The target is a protein from Actinomycetota that contains a polymerase beta nucleotidyltransferase domain.

Target sequence: MNQEAIETQVDVLSGRLAALARRYSLLAVYVFGSRATEIAERVGVGSGGEAAASTVASDVDIGVQPDWKRRLSAAERVELTLALESELGVPRVDLVVLPEVNPFLAAEVVRGELLFARDQIEESELQLYYLRRAGDLAPFFREHWRDVVGSEL

The site centers on the target helix running from Ala74 to Ser86. It offers a nonpolar strip (Ala74, Ala75, Val78 and Leu82) bordered by Arg77, Glu79 and Glu85, with Arg23 and the Pro91 to Val93 segment nearby. The binder is an 83-residue minibinder that meets this site with its third and fourth helices.

Starting sequence: MKNLALEVARFFFKDYPESVKKEFEPIFEKFDEMFSEEERKKFVKFFMRVHSKYAKDLSPEGIEKLKRGLILYFQLVMREQRR

Here is the predicted structure of the unmutated complex.
């Protein structure tokens, strides 16, 4: 009783983000890029301290993982983007949908800050999935680039 | 319907300043020109939701949010057509 109430009250923004994520059937929401730490702290998942206001007009990069069988329509992507902008109090969110981007961008997203997870174990497996995909491909790209550049002595 | 999106826009923007109407109406005209009746109906439903949520009070901030939403939607649907 008191523990559930305390968690809800402490993370009002986090609670609103969770509700939004559930509305769109998202397994996880990440913030990445240059503002990741700032936004994570604002949501209450960082090291503490709340930013009073946005100090920079730069975009906020948000990555989402819908349920694997869920596809977000154009309308849903825009509505989610606008809702995230409103909830986070930022003028522009650049939304990345993880299954649709290249493996290296997906890995960058999951290395960011976790804002919401539907289930902690499921999210851990999700991170491993994207990191493994990027890791499996990195030697291939490194080898091809080395072949081109390595002949220069 | 021939001008579905534009007729909806004219209804919702009737109380907007003329400069705002002039800025938005071409977006709706482009939708009527470029997309099937089915896609235009989807766009209209989307527009009505975003307008109701963000721009019903005619505030400059809400109008800018609506504009951003319309542009994003257009970009996404155009990308889907290329695929």
């Amino acid at each position: 009783m008191n523990q559930e109430a305390i968690e809800t009250q402490v993370d009002v923004l986090s609670g609103r983000l969770a509700a939004l994520a559930r509305r769109y059937s998202l397994l996880a929401v990440y913030v990445f890029g240059s503002r990741a730490t700032e936004i994570a702290e604002r949501v209450g998942v960082g090291s503490g301290g709340e930013a009073a206001a946005s100090t920079v007009a730069s975009d906020v990069d948000i990555g989402v993982q819908p349920d694997w069988k869920r596809r977000l329509s154009a309308a849903e992507r825009v509505e989610l983007t606008l809702a995230l902008e409103s909830e986070l109090g930022v003028p522009r969110v650049d939304l990345v949908v993880l299954p649709e981007v290249n493996p290296f961008l997906a890995a960058e997203v999951v290395r960011g800050e976790l804002l919401f997870a539907r289930d902690q174990i499921e999210e851990s497996e999700l991170q491993l999935y994207y990191l493994r995909r990027a890791g499996d491909l990195a030697p291939f790209f490194r080898e091809h680039w080395r072949d081109v550049v390595g002949s220069e002595l | 319907m021939k001008n579905l999106a534009l007729e909806v826009a004219r209804f919702f923007f009737k109380d907007y300043p003329e400069s705002v109407k002039k800025e938005f109406e071409p977006i709706f005209e482009k939708f009527d020109e470029m997309f099937s009746e089915e896609e235009r109906k989807k766009f209209v439903k989307f527009f009505m939701r975003v307008h109701s949520k963000y721009a019903k009070d005619l505030s400059p901030e809400g109008i800018e949010k609506l504009k951003r939403g319309l542009i994003l939607y257009f970009q996404l649907v155009m990308r889907e057509q290329r695929r």

All structures and outcomes here are computed, and none has been tested by experiment. Each trial is compared with the working design, the best so far.

## Trial 1: F46L + F47L

F46L + F47L scores far below the starting design. In binder helix 3, Phe46 rests against the target's Ala75, Val78 and Glu79, while Phe47 makes no lasting contact. The variant cannot be placed reliably on the target. Losing two aromatic rings could disturb the interface or the binder's own packing.

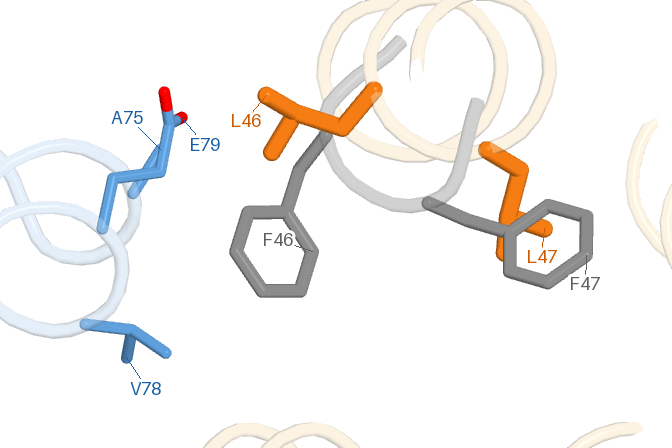
F46L + F47L overlaid on the earlier pose near Ala75, Val78 and Glu79, with old side chains gray, new ones orange and target residues blue. Here and below, any dashes link polar atoms that lie close in one sampled model; the description keeps to bonds found in a majority of the models.

## Trial 2: K53H + R68K + L76Q

With K53H + R68K + L76Q, predicted binding is much weaker. The binder's Lys53 only grazes target Ala83, but Arg68 forms a salt bridge with Glu85 and a hydrogen bond to the Val93 backbone, and Leu76 contacts Ala74 and Arg77. No dependable pose emerges, perhaps because lysine lacks arginine's hydrogen-bonding reach and glutamine makes a greasy contact polar.

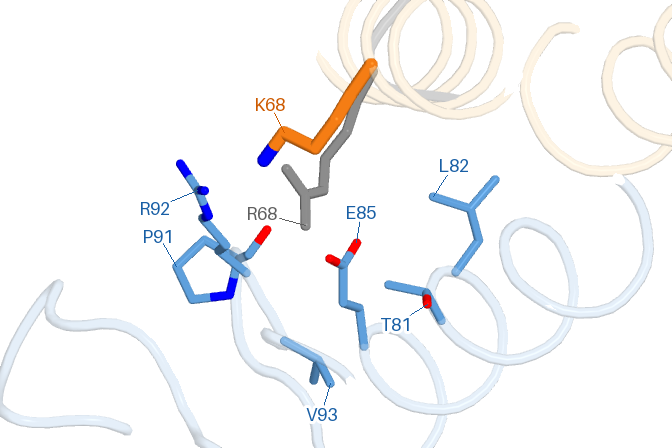
R68K overlaid on the earlier pose near target Leu82, Glu85, Arg92 and Val93.

## Trial 3: F46V + Y54R + Y73V

F46V + Y54R + Y73V produces a large predicted loss. The binder's Phe46 and Tyr73 both cover target Ala75 and Val78, and Tyr54 lies against Leu82. The variant's placement is uncertain. The short valines probably leave the nonpolar strip poorly covered, while arginine brings a charge toward Leu82.

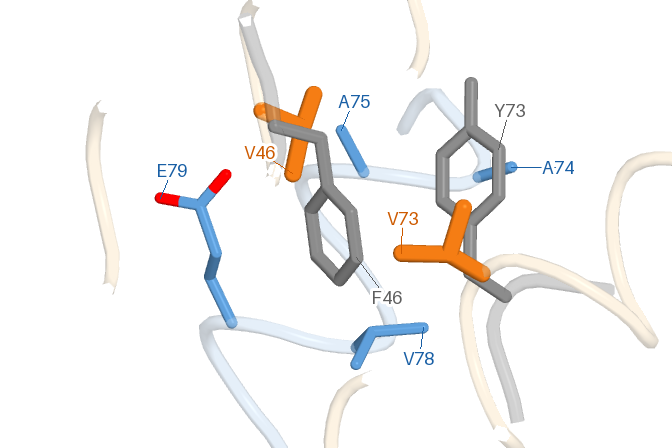
F46V + Y73V overlaid on the earlier pose near target Ala74, Ala75, Val78 and Glu79.

## Trial 4: F24L + R40K + L58K

Computed binding goes up with F24L + R40K + L58K, and this becomes the working design. The positions lie in binder helix 2, helix 3 and a loop, respectively. None holds a steady contact with the target before or after, so the contacts do not explain the gain.

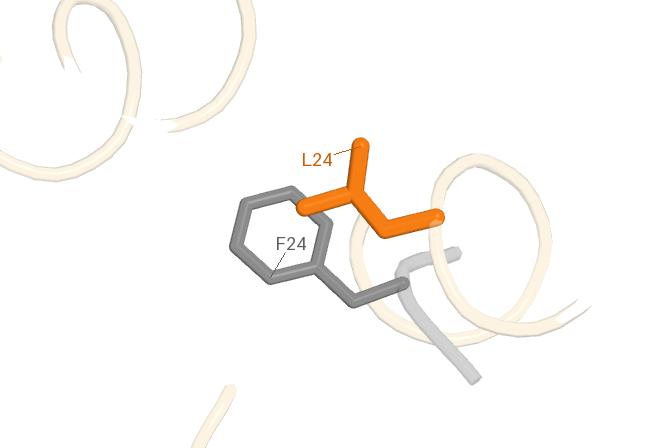
F24L, with no target residue close enough to be drawn.

## Trial 5: F46Y + R68Y + R83Q

F46Y + R68Y + R83Q is predicted to be strongly deleterious, and leaves the pose unresolved. Tyrosine at binder position 68 cannot supply the positive charge that pairs with target Glu85, and at 46 it adds a hydroxyl to a largely nonpolar contact. Either could matter. The binder's Arg83, at the chain's end, has no stable target contact to lose.

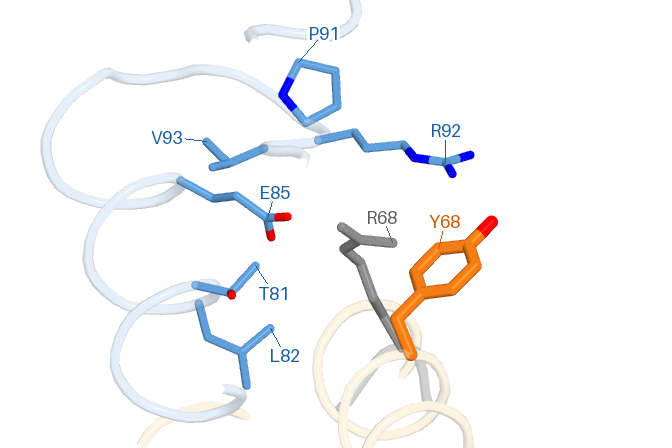
R68Y overlaid on the earlier pose near target Leu82, Glu85, Arg92 and Val93.

## Trial 6: Y54M + Y73F

Y54M + Y73F scores far below the working design. There, the binder's Tyr54 contacts target Leu82 and hydrogen-bonds to the backbone of Leu82 and Ala83, while Tyr73 covers Ala74, Ala75 and Val78. The variant has no reliable pose. Both mutations preserve hydrophobic character but remove a hydroxyl, suggesting that greasiness alone is insufficient at one or both positions.

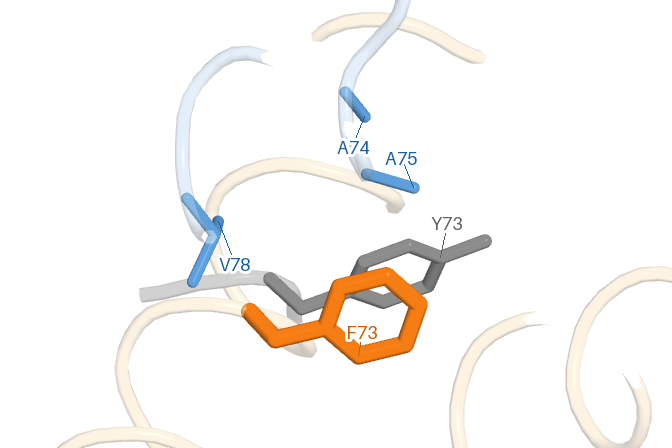
Y73F overlaid on the earlier pose near target Ala74, Ala75 and Val78.

## Trial 7: F46L + G69W + Y73L

For F46L + G69W + Y73L, computed binding goes down sharply and the docking becomes uncertain. Gly69, in binder helix 4, just brushes target Val78 and Leu82. A glycine lets helices approach closely, so tryptophan may not fit. The leucines also replace both rings over Ala75 and Val78, and the effects cannot be separated.

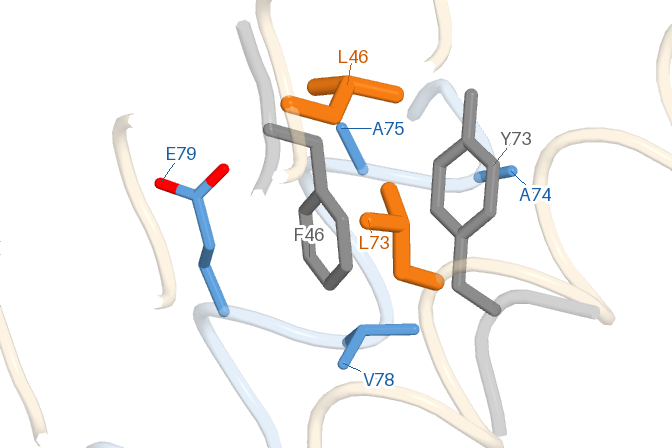
F46L + Y73L overlaid on the earlier pose near target Ala74, Ala75, Val78 and Glu79.

## Trial 8: R49H + Y54M + K65I

R49H + Y54M + K65I gives much weaker predicted binding. The binder's Arg49 and Lys65 form salt bridges with target Glu79 and Glu85, respectively. Histidine is shorter and mostly uncharged, isoleucine is nonpolar, and methionine lacks the hydroxyl of Tyr54. Removing these polar anchors together may explain why no clear pose is found.

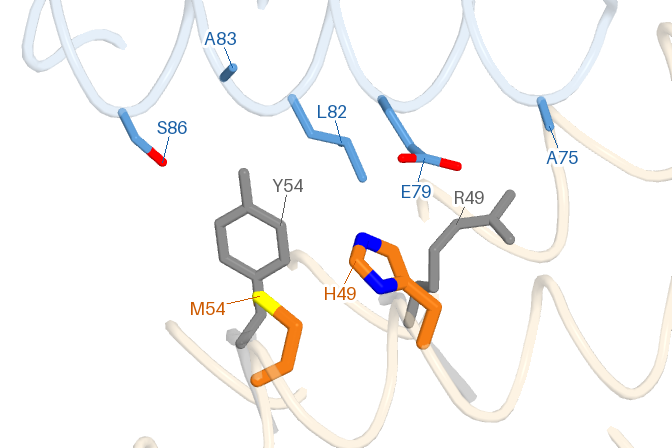
R49H + Y54M overlaid on the earlier pose near target Glu79, Leu82, Ala83 and Ser86.

## Trial 9: F11K + M48Y

F11K + M48Y brings a predicted gain, and both mutations join the working design. Neither position 11, in binder helix 1, nor position 48, in helix 3, engages the target steadily in either version. An indirect effect on the binder's fold is possible, but the contacts offer no explanation.

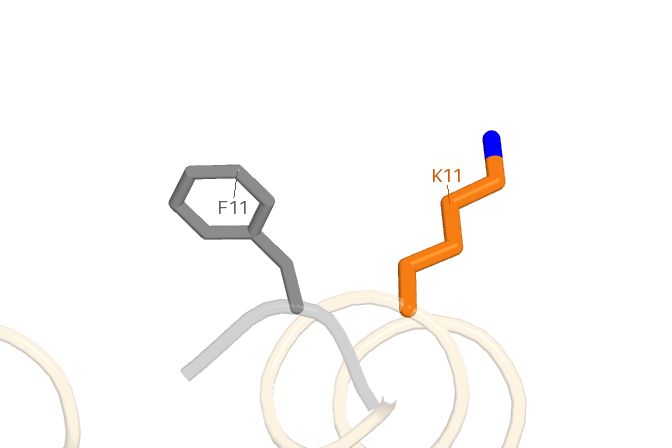
F11K, with no target residue close enough to be drawn.

## Trial 10: L72A + L76M

The L72A + L76M variant scores far below the working design. In binder helix 4, Ala72 still touches target Val78, as Leu72 does, and Met76 keeps Ala74 and Arg77 while also reaching Val78. Elsewhere, the binder's Arg68 loses its close packing with Glu85 and its hydrogen bond to the Val93 backbone. Alanine may fill the space too poorly, or methionine may shift the helix. Touching the same residues does not guarantee the same fit.

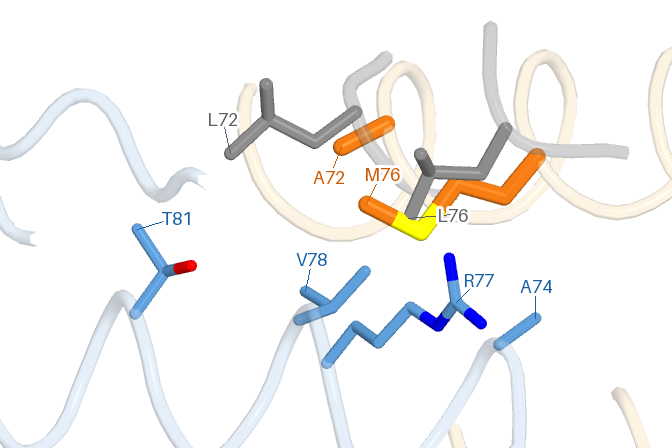
L72A + L76M beside target Ala74, Arg77, Val78 and Thr81.

## Trial 11: N3D + K11F + M34S

Predicted binding is weaker with N3D + K11F + M34S. These binder positions, in the opening loop and helices 1 and 2, have no consistent target contacts before or after. K11F reverses a mutation from trial 9, so the loss is compatible with a preference for lysine there, although neither trial isolates it.

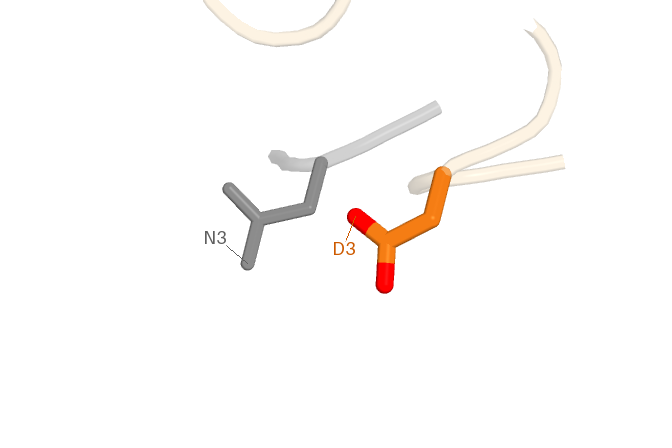
N3D, with no target residue close enough to be drawn.

## Trial 12: K53A + E64D

K53A + E64D is predicted to be neutral and is not carried forward. In the working design, the binder's Lys53 sits near the like charge of target Arg23. Alanine removes that pairing and makes no steady contact of its own, and position 64 stays clear of the target. The repulsion may be too mild to matter.

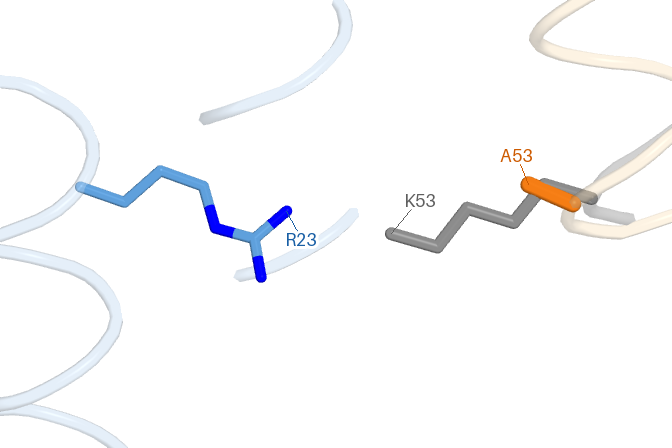
K53A near target Arg23.

## Trial 13: Y73Q + L76Q + E80R

A large predicted loss follows Y73Q + L76Q + E80R. At this stage, the binder's Tyr73 lies on target Ala74 and Ala75, Leu76 meets Ala74 and Arg77, and Glu80 has no regular partner. The variant lacks a trustworthy pose. Polar glutamines are probably a poor match for alanine methyl groups, which offer them no hydrogen bonds.

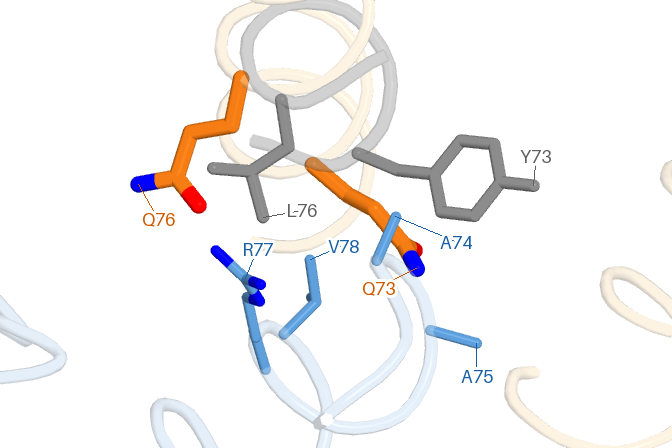
Y73Q + L76Q overlaid on the earlier pose near target Ala74, Ala75, Arg77 and Val78.

## Trial 14: F46Y + R49E + R68K

Computed binding drops steeply with F46Y + R49E + R68K, and the placement is unreliable. R49E turns the binder's salt-bridge partner for target Glu79 into a like charge, a plausible cause. However, F46Y beside Val78 and R68K beside Glu85 have each appeared in another large loss and could contribute.

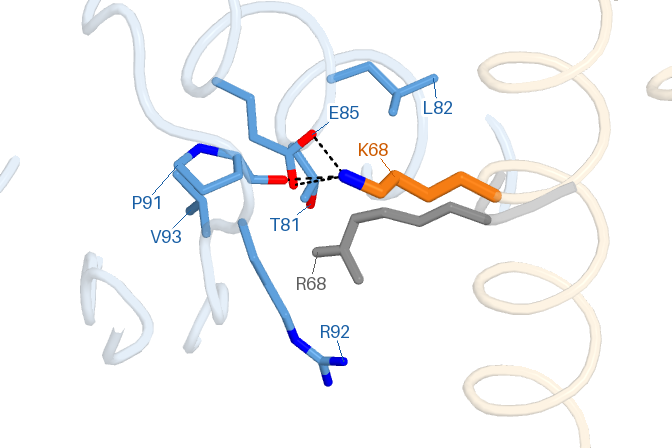
R68K near target Leu82, Glu85, Arg92 and Val93.

## Trial 15: F46Y + K65R + Y73F

F46Y + K65R + Y73F is predicted to be highly deleterious. The binder's Lys65 lies along target Leu82 and pairs with Glu85, and arginine keeps its charge in a bulkier form. The other mutations add one hydroxyl and remove another near Ala75. That such conservative changes leave no convincing pose suggests a fit sensitive to fine detail.

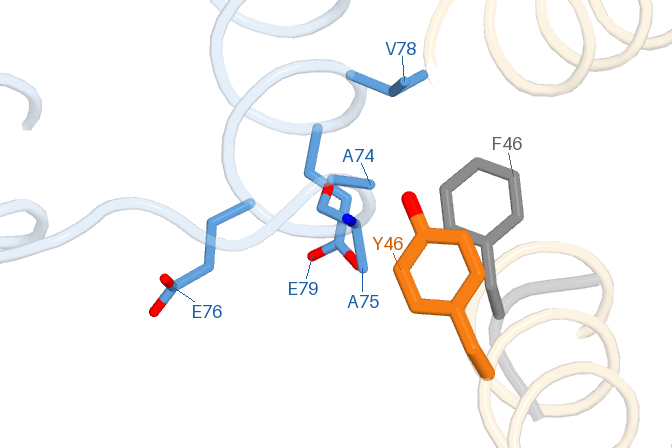
F46Y overlaid on the earlier pose near target Ala75, Val78 and Glu79.

## Trial 16: R49N + R68Y + Y73W

R49N + R68Y + Y73W falls far below the working design, with no well-defined pose. The binder gives up the arginines that pair with target Glu79 and Glu85, and tryptophan enlarges the ring over Ala74 and Ala75. Lost charge pairing, crowding or both could be responsible.

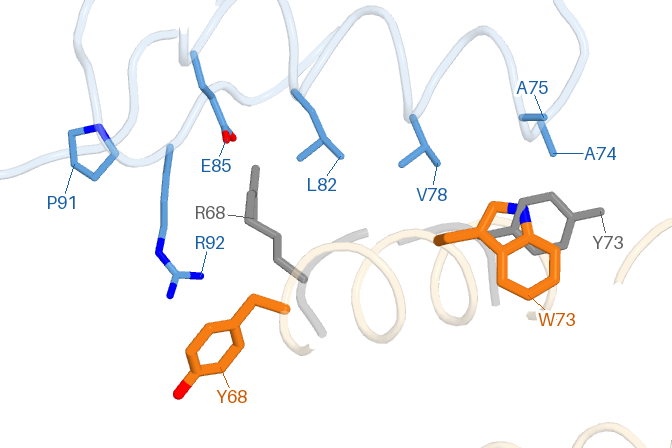
R68Y + Y73W overlaid on the earlier pose near target Ala74, Ala75, Val78, Leu82 and Glu85.

## Trial 17: E29R + M34E + F46L

With E29R + M34E + F46L, predicted binding is stronger, and all three mutations are kept. Positions 29 and 34, in binder helix 2, make no steady target contact. Leu46 preserves the phenylalanine's contacts with target Ala75, Val78 and Glu79. The binder's Leu72 now reaches Thr81 and Tyr73 regains Val78, while Arg68 loses its close packing with Glu85 but keeps the salt bridge.

No single mutation can be credited, but position 46 evidently need not be aromatic. The losses with F46L in trials 1 and 7 may therefore reflect its companion mutations or the earlier background.

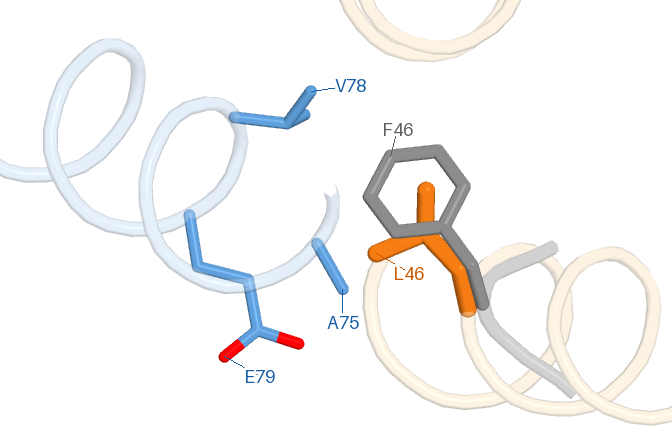
F46L beside target Ala75, Val78 and Glu79.

## What the target wants

The best design overall comes from trial 17. It carries F11K + F24L + E29R + M34E + R40K + F46L + M48Y + L58K, scores far above the start, and has a confidently predicted interface.

Final sequence: MKNLALEVARKFFKDYPESVKKELEPIFRKFDEEFSEEEKKKFVKLFYRVHSKYAKDKSPEGIEKLKRGLILYFQLVMREQRR

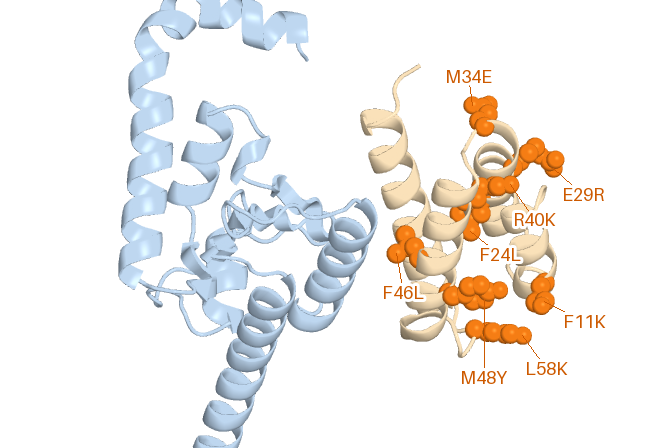
The final complex, with the target pale blue, the binder pale orange and side chains that differ from the start as orange spheres.

The predictions favor sizable hydrophobic side chains along the target's nonpolar strip. On the binder, these are leucine or phenylalanine at 46 over Ala75 and Val78, Val50 and Tyr54 against Leu82, Leu72 against Val78 and Thr81, Tyr73 over Ala74, Ala75 and Val78, and Leu76 beside Ala74 and Arg77. They also favor long, positive side chains at the edges: Arg49 for target Glu79, and Lys65 and Arg68 for Glu85.

Changes to avoid, judging by the models, are removing or reversing those charges, putting tiny or polar side chains on the strip, adding bulk at Gly69, and replacing either interface tyrosine. These were all tried in combination, so each individual preference remains an inference. Apart from F46L, every retained mutation lies away from the target, which suggests keeping the contact face largely intact and seeking predicted gains in the scaffold behind it.